The target is a structural protein, or possibly one domain of it, from a virus of the genus Alphaportoglobovirus. Its sequence is: MQIPEENAKKFVTEIDKAPMQEKIAILKVYLQAKGVQLRDADAVFYTKFEHGKMLVQRFAFIYDNYAIMISLIGTKVVKGIIRLDQEGLKLINELFSHEEEEPNEKH

The binder is a nanobody of 115 residues, which starts as: QVQLVESGGALVQPGGSLRLSCAASGFTSPIDAMRWYRQAPGKEREWVAGMTAANGRTSYEDSVKGRFTISRDDARNTVYLQMNSLKPEDTAVYYCNVISRRFYWGQGTQVTVSS

Here is the predicted structure of the unmutated complex.
Amino acid sequence: MQIPEENAKKFVTEIDKAPMQEKIAILKVYLQAKGVQLRDADAVFYTKFEHGKMLVQRFAFIYDNYAIMISLIGTKVVKGIIRLDQEGLKLINELFSHEEEEPNEKH
Amino acid sequence: QVQLVESGGALVQPGGSLRLSCAASGFTSPIDAMRWYRQAPGKEREWVAGMTAANGRTSYEDSVKGRFTISRDDARNTVYLQMNSLKPEDTAVYYCNVISRRFYWGQGTQVTVSS
Repeated sequence: MQIPEENAKKFVTEIDKAPMQEKIAILKVYLQAKGVQLRDADAVFYTKFEHGKMLVQRFAFIYDNYAIMISLIGTKVVKGIIRLDQEGLKLINELFSHEEEEPNEKH
Repeated sequence: QVQLVESGGALVQPGGSLRLSCAASGFTSPIDAMRWYRQAPGKEREWVAGMTAANGRTSYEDSVKGRFTISRDDARNTVYLQMNSLKPEDTAVYYCNVISRRFYWGQGTQVTVSS
């Protein structure tokens, strides 16, 4: 079922504003409206950044040996799967760094 | 600063038992899960067992189910792996993993199962 673009923008804005636990709840409602269902994850990572003038919000839902990546590019939902082998674990850490590295804080 | 320190690795005979410990410190964000991985010589690091922080739900890789038990002491911020009925195939460096906004790793502790 498709939702009107105005409603999709409202979901995306509310996800951006909400604290983390509410972000996940709102996201799951939005994903269900877009035909995407996710089972409970062990952890959820979140980051956001701008690409051009477009807000990208990225989530990693962490399971035993894989993660599901959900990227909201504006209102568009992109879903990917990453195996959590050595390379996948490193990639997830790189993608979800929350701050610029400070040489004095990390070496 | 985040630190994970594993201990308890040793040389044991097949059928033996070991208890691994991982002491966690320095976390400023909530811990979502604590896990054990292992890496045998020449192989990729693989998931072994995990426990979620919220409800304590545990899960295990099929080859260790029934032999290994993950547990946690919240007061000491420590996770354990009780390993029973050890087999030569369990020989590996065992790594503590903590999930808190990202993956954090300890330095590993060597477990060797050999006659």

Each chain is numbered sequentially, without an antibody numbering scheme. Nothing here has been made or measured, and all structures and binding effects are predictions.

The site on the target combines strand residues D42, A43, F45 and I62, helical residues Q86, L89, I92 and N93, and loop residues that include Y63, D64 and L84. It thus offers both nonpolar surface and acidic side chains. The starting nanobody meets the nonpolar part with CDR3 and framework residues, and the aspartates with CDR1, CDR2 and the framework. Each variant is made from the working design, the best so far, and is compared with it.

The first mutation is R to H at position 35, in CDR1. The arginine forms a salt bridge with target D42, lies against D64 and hydrogen bonds to the backbone of Y63 and D64. The calculation strongly disfavors the variant and finds no reliable binding mode. Histidine is shorter and mostly uncharged, so it probably cannot reach the same partners.

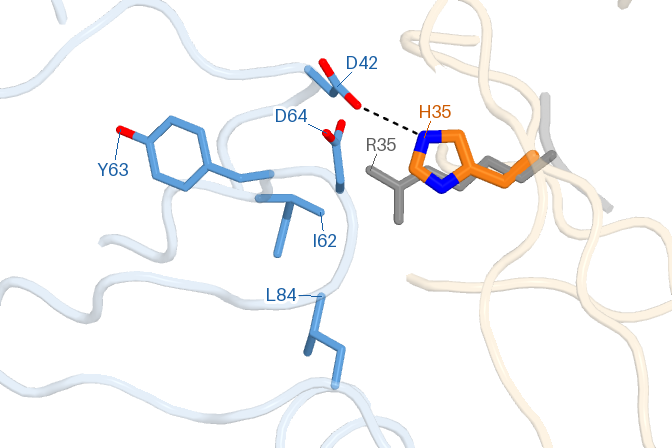
R to H at position 35 near target D42, Y63 and D64, with the old side chain in gray, the new one in orange and target residues in blue. Each close-up shows one of several predicted models, with close polar atoms joined by dashes; the text follows the consensus of the predictions, so the two can differ.

Two CDR2 mutations come together, T to I at position 52 and A to V at position 54. The threonine rests on target D42, while the alanine has no lasting contact. This variant scores far below the working design, and its placement is uncertain. Extra nonpolar bulk near an aspartate may be the problem, but the two mutations cannot be judged separately.

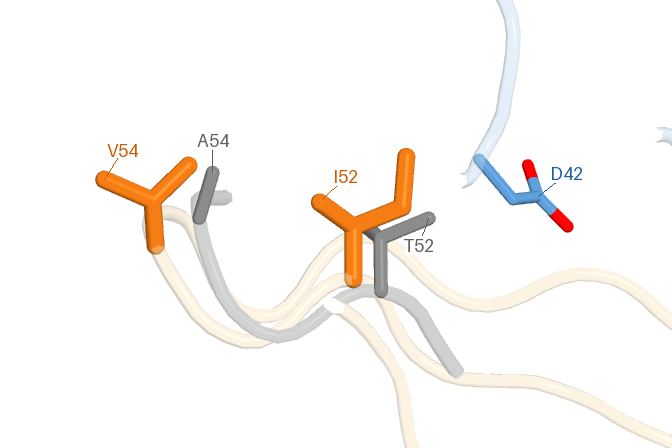
T to I at position 52 and A to V at position 54, with target D42.

In CDR1, A to I at position 33 is paired with R to V at position 35. The alanine only grazes target D42, whereas the arginine bonds to D42 and the Y63–D64 backbone. The pair is computed to be highly unfavorable, with no dependable model of the complex. Valine can make none of arginine's side-chain bonds, which could be reason enough, so little is learned about the isoleucine.

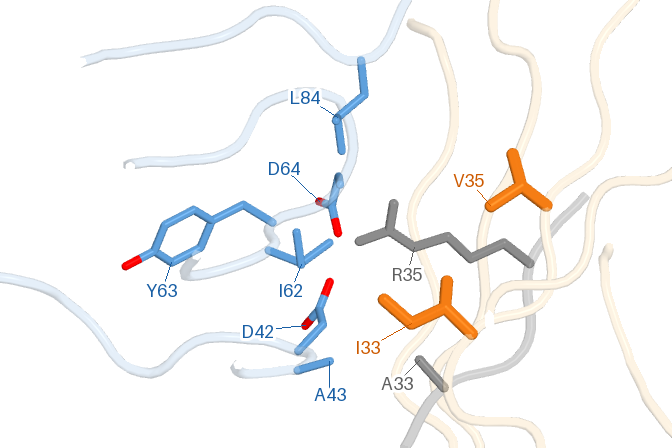
R to V at position 35 and A to I at position 33, beside target D42, A43, Y63 and D64.

F to L at position 103 alters a CDR3 residue that lies against target F45, I62, L84, L89, I92 and N93. The variant is expected to be a weaker binder. Leucine keeps F45, L89, I92 and a backbone hydrogen bond to N93, but loses I62 and L84. Binder I99 picks up I62, while binder R35 loses its salt bridge and S59 its hydrogen bond to target D64. The smaller side chain seems to fill this broad nonpolar patch less well.

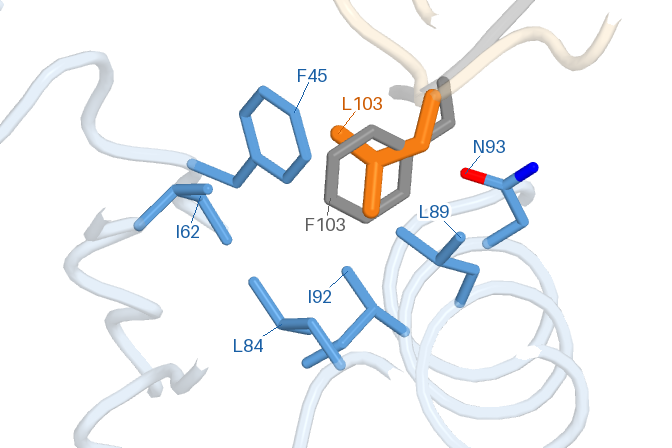
F to L at position 103 among target F45, I62, L84, L89, I92 and N93.

The serine that hydrogen bonds to target D64 from CDR2 is replaced in S to Y at position 59. The calculation disfavors this mutation. Tyrosine leans on target D42 and D64 without making the hydrogen bond, and contact alone is probably poor compensation for a polar partner to the carboxylate.

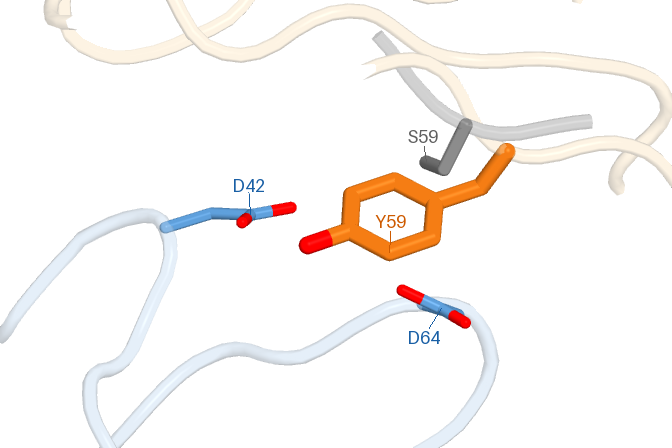
S to Y at position 59, with target D42 and D64.

I to L at position 99 moves the branch point of a CDR3 side chain that touches target F45. The variant scores above the starting nanobody and becomes the working design. Leucine reaches target A43 and I62 as well as F45, and the binder shifts. Binder A33 now meets target D42, binder T52 hydrogen bonds to it, and binder Y37 bonds to the backbone of target L84. Binder R35 gives up its salt bridge, its bond to Y63 and its packing on D64. Branching farther from the backbone apparently gives a fit against the strands that outweighs these losses.

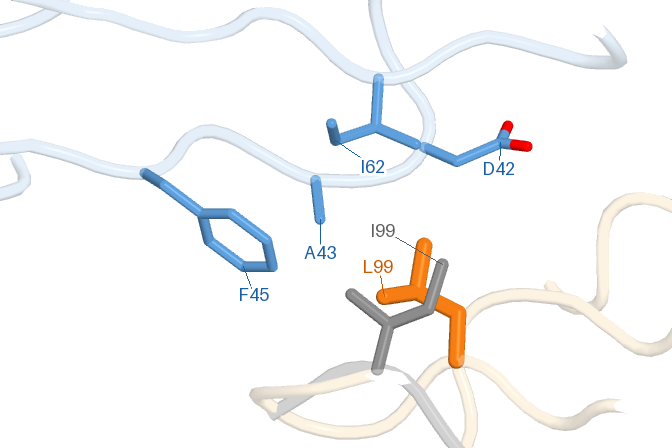
I to L at position 99, facing target D42, A43, F45 and I62.

The next variant combines T to V at position 52 with L to I at position 99. The threonine hydrogen bonds to target D42, and the leucine spans A43, F45 and I62. Together the mutations are computed to be unfavorable. Valine touches D42 without bonding, and isoleucine retains only F45. Binder R35 recovers its earlier contacts, while binder Y37 loses its bond to target L84. This resembles a return to the starting arrangement, although either mutation could contribute to the decline.

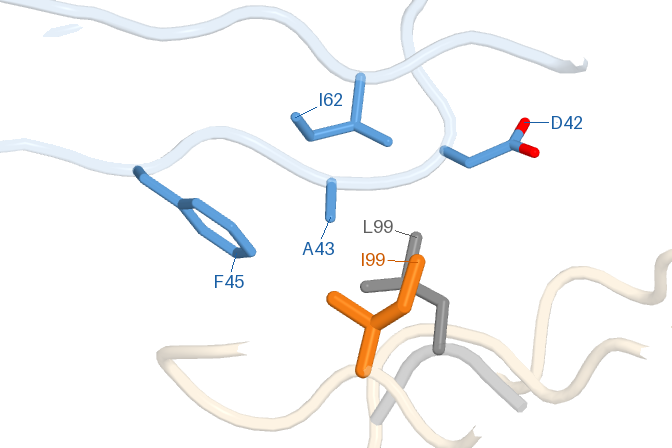
L to I at position 99, with target D42, A43, F45 and I62.

R to Y at position 101 concerns a CDR3 residue that only brushes target F45. This variant scores below the working design. The tyrosine makes glancing contact with target F45 and E99, and such slight contacts do not explain the result.

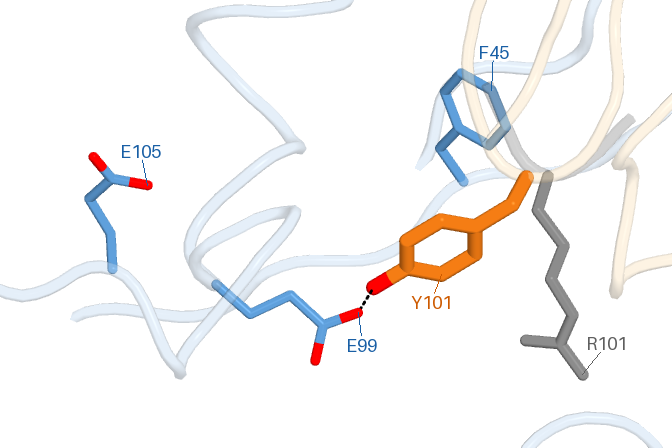
R to Y at position 101 near target F45, E99 and E105.

T to L at position 28, in CDR1, is tried with R to V at position 101. The threonine has no persistent contact, and the arginine merely skims target F45. The calculation favors the pair, and both mutations enter the working design. The leucine lightly touches target E100 and the valine settles against H98, while binder A33 loses its packing on D42. The H98 contact may help, but the gain cannot be assigned to either mutation alone.

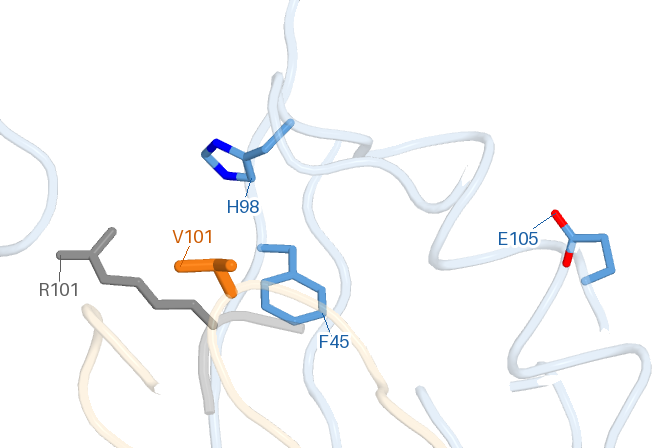
R to V at position 101, with target F45, H98 and E105.

S to R at position 59 replaces a serine that touches and hydrogen bonds to target D64. The variant scores level with the working design and is not kept. Arginine forms a salt bridge with D64, and binder A33 regains target D42. One polar interaction appears to stand in for another, which tyrosine did not manage here.

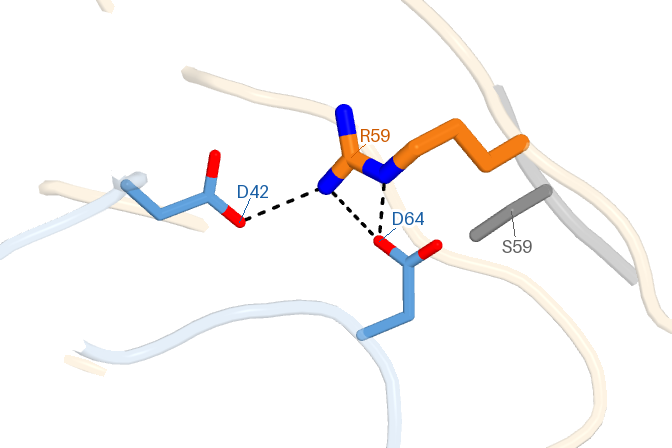
S to R at position 59, with target D42 and D64.

F to H at position 103 exchanges the ring that now contacts target I62, L89, I92 and N93. The result is expected to be a much weaker binder, and no convincing complex emerges. Histidine is smaller and more polar, and would likely be costly to bury here. Taken with the leucine variant, this suggests that both size and nonpolar character matter.

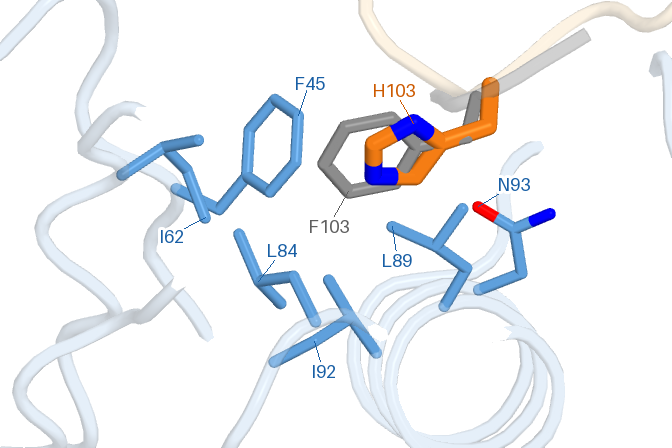
F to H at position 103, overlaid on the working design's pose, with target F45, I62, L89 and I92.

V to L at position 101 lengthens the side chain that rests on target H98. The mutation is computed to be unfavorable. Leucine only grazes H98 and F45, although binder A33 gains contact with target D42 and binder W105 with target Q86. The compact valine may sit better at this edge than the larger residues tried.

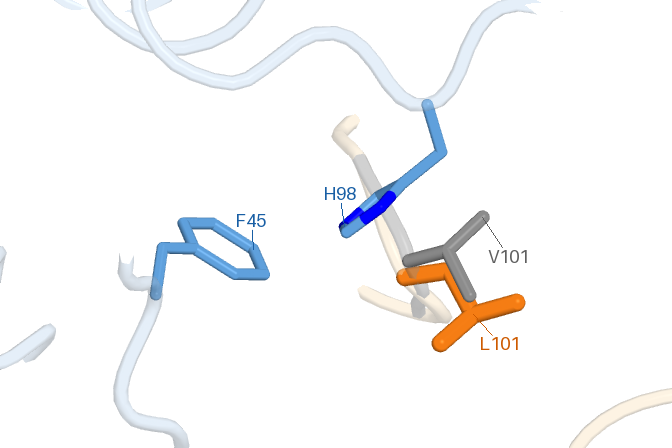
V to L at position 101 beside target F45 and H98.

In R to N at position 35, the arginine being replaced has by now only its hydrogen bonding to the backbone of target D64. The variant falls far below the working design in score and cannot be placed with confidence. As with histidine, a shorter polar residue is no substitute. Arginine's reach and hydrogen-bond donors seem important even without the salt bridge.

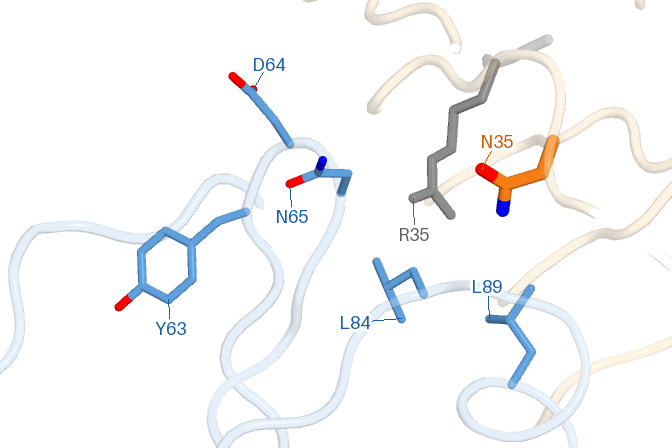
R to N at position 35 near target Y63, D64, N65 and L84.

L to Y at position 99 puts a ring where leucine now contacts target D42, A43, F45 and I62. It is heavily disfavored by the calculation, which yields no trustworthy pose. A space that suits leucine may be too tight for a rigid ring and its hydroxyl.

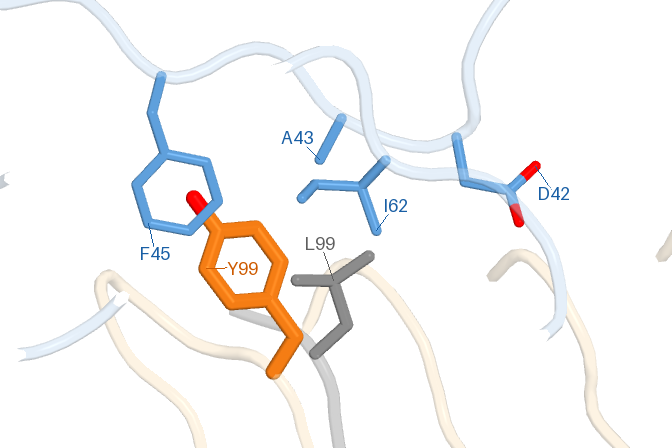
L to Y at position 99, with target D42, A43, F45 and I62.

A to I at position 33 returns, this time with L to V at position 99. The alanine is at the fringe of target D42, and the leucine lies across D42, A43, F45 and I62. The variant is expected to be a far weaker binder, with no well-defined position on the target. Valine is short and branches next to the backbone, so it may lose leucine's reach. The effect of isoleucine at 33 again cannot be separated.

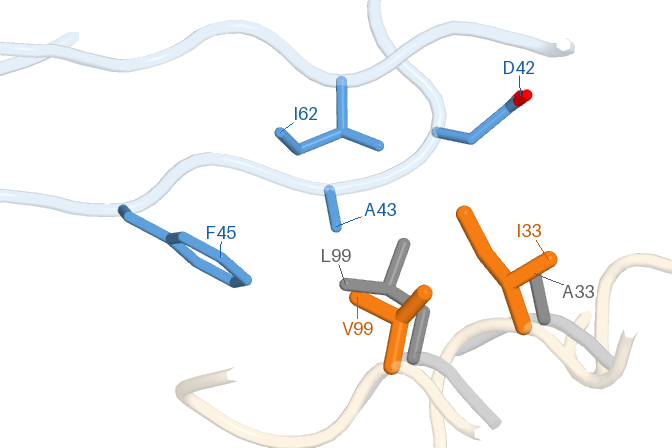
L to V at position 99 and A to I at position 33, with target D42, A43, F45 and I62.

D to Y at position 32 changes a CDR1 residue lying against target A43. The calculation has no real preference, and the aspartate stays. Tyrosine keeps the A43 contact, and binder R102 adds a hydrogen bond to the backbone of target H98. That such different side chains perform alike suggests a tolerant position.

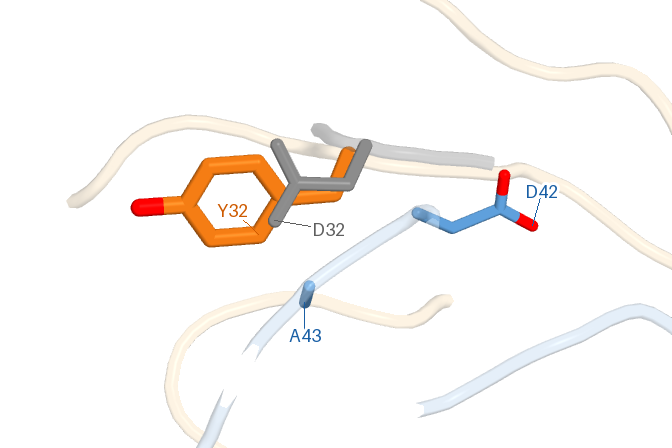
D to Y at position 32, with target D42 and A43.

A to L at position 33 is a single mutation of the alanine that scarcely reaches target D42. It is computed to be favorable and joins the working design. Leucine packs against D42. Binder R35 regains its bond to the backbone of target Y63, binder F103 meets target F45, and binder W105 meets target Q86. The contact between binder D32 and target A43 is lost, as are binder T52's hydrogen bond to D42 and a close approach between binder R57 and the like-charged target R39. Leucine probably fills spare room and helps the neighboring residues settle.

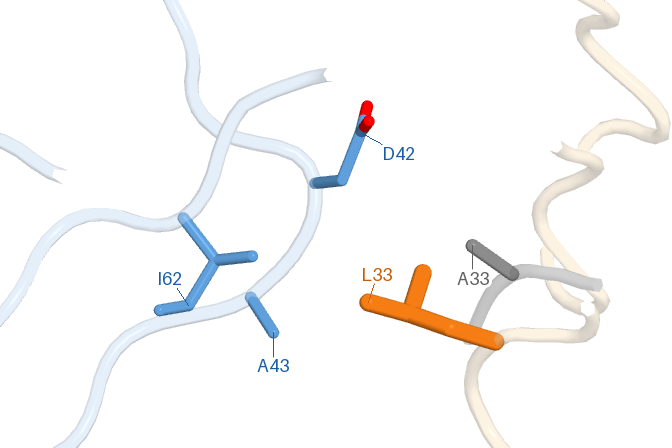
A to L at position 33, with target D42, A43 and I62.

Y to N at position 104 alters a CDR3 residue with no sustained target contact. The variant scores far below the working design, and its binding mode is unresolved. Interface contacts offer no explanation, though the tyrosine might support the conformation of CDR3 next to binder F103.

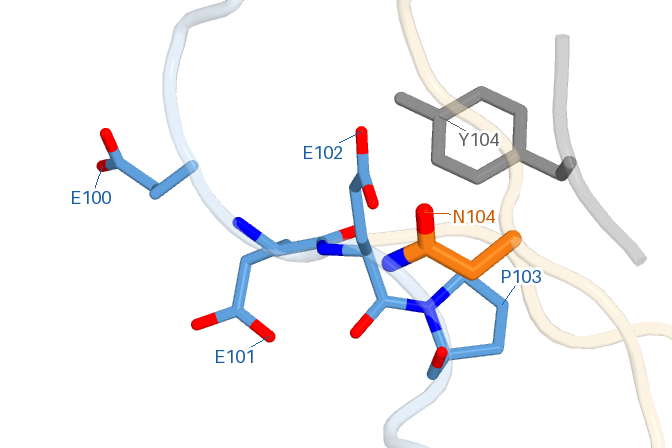
Y to N at position 104, overlaid on the working design's pose, with target residues E100 to P103.

T to V at position 52 is tested alone, now that the threonine touches target D42 without a hydrogen bond. It is computed to be about neutral and is not adopted. The similarly shaped valine keeps the contact, and a salt bridge appears elsewhere between binder E44 and target R83. The hydroxyl seems dispensable in this setting.

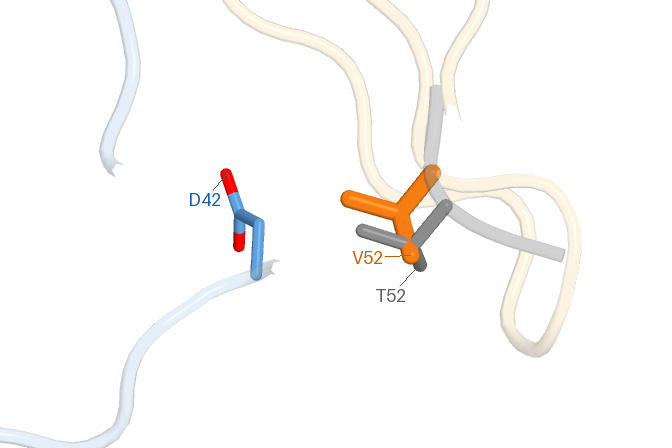
T to V at position 52, with target D42.

The best design overall carries T to L at position 28, A to L at position 33, I to L at position 99 and R to V at position 101. It is expected to be a much stronger binder than the starting nanobody, and its interface is modelled with confidence. Its sequence is: QVQLVESGGALVQPGGSLRLSCAASGFLSPIDLMRWYRQAPGKEREWVAGMTAANGRTSYEDSVKGRFTISRDDARNTVYLQMNSLKPEDTAVYYCNVLSVRFYWGQGTQVTVSS

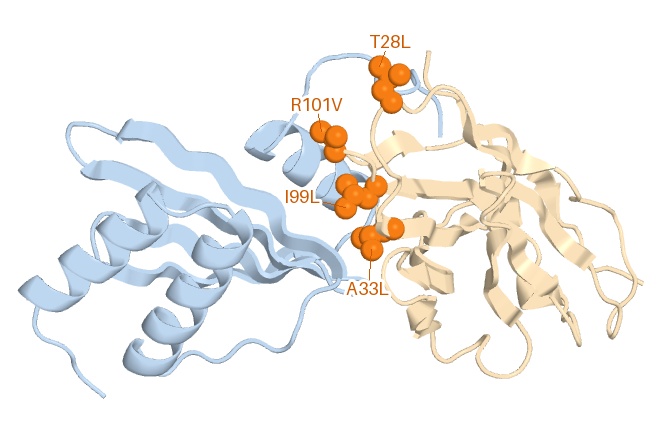
The final complex, with the target in pale blue, the binder in pale orange and the side chains that differ from the start as orange spheres.

The predictions favor a binder that covers this target's nonpolar patch with closely fitted side chains. Phenylalanine at 103 lies on target F45, L89 and I92, and leucine at 99 also meets F45. Binder Y37 and W105 add framework contacts with target L89. Leucine or histidine at 103, and isoleucine or tyrosine at 99, are computed to do less well.

On the acidic side, the predictions favor arginine at 35, bonding to the backbone of target Y63 and D64, and leucine at 33 against target D42, which also forms a salt bridge with binder R57. Position 59 does best with a polar partner for D64, either serine or arginine. Position 52 accepts threonine or valine in the final setting, and position 32 accepts aspartate or tyrosine where tested.

At the margin, valine is preferred to leucine at 101, although its benefit over arginine is seen only together with leucine at 28. The calculations argue against shortening the side chain at 35, placing tyrosine at 59 or 101, or trading the tyrosine at 104 for asparagine, even though that residue has no steady hold on the target.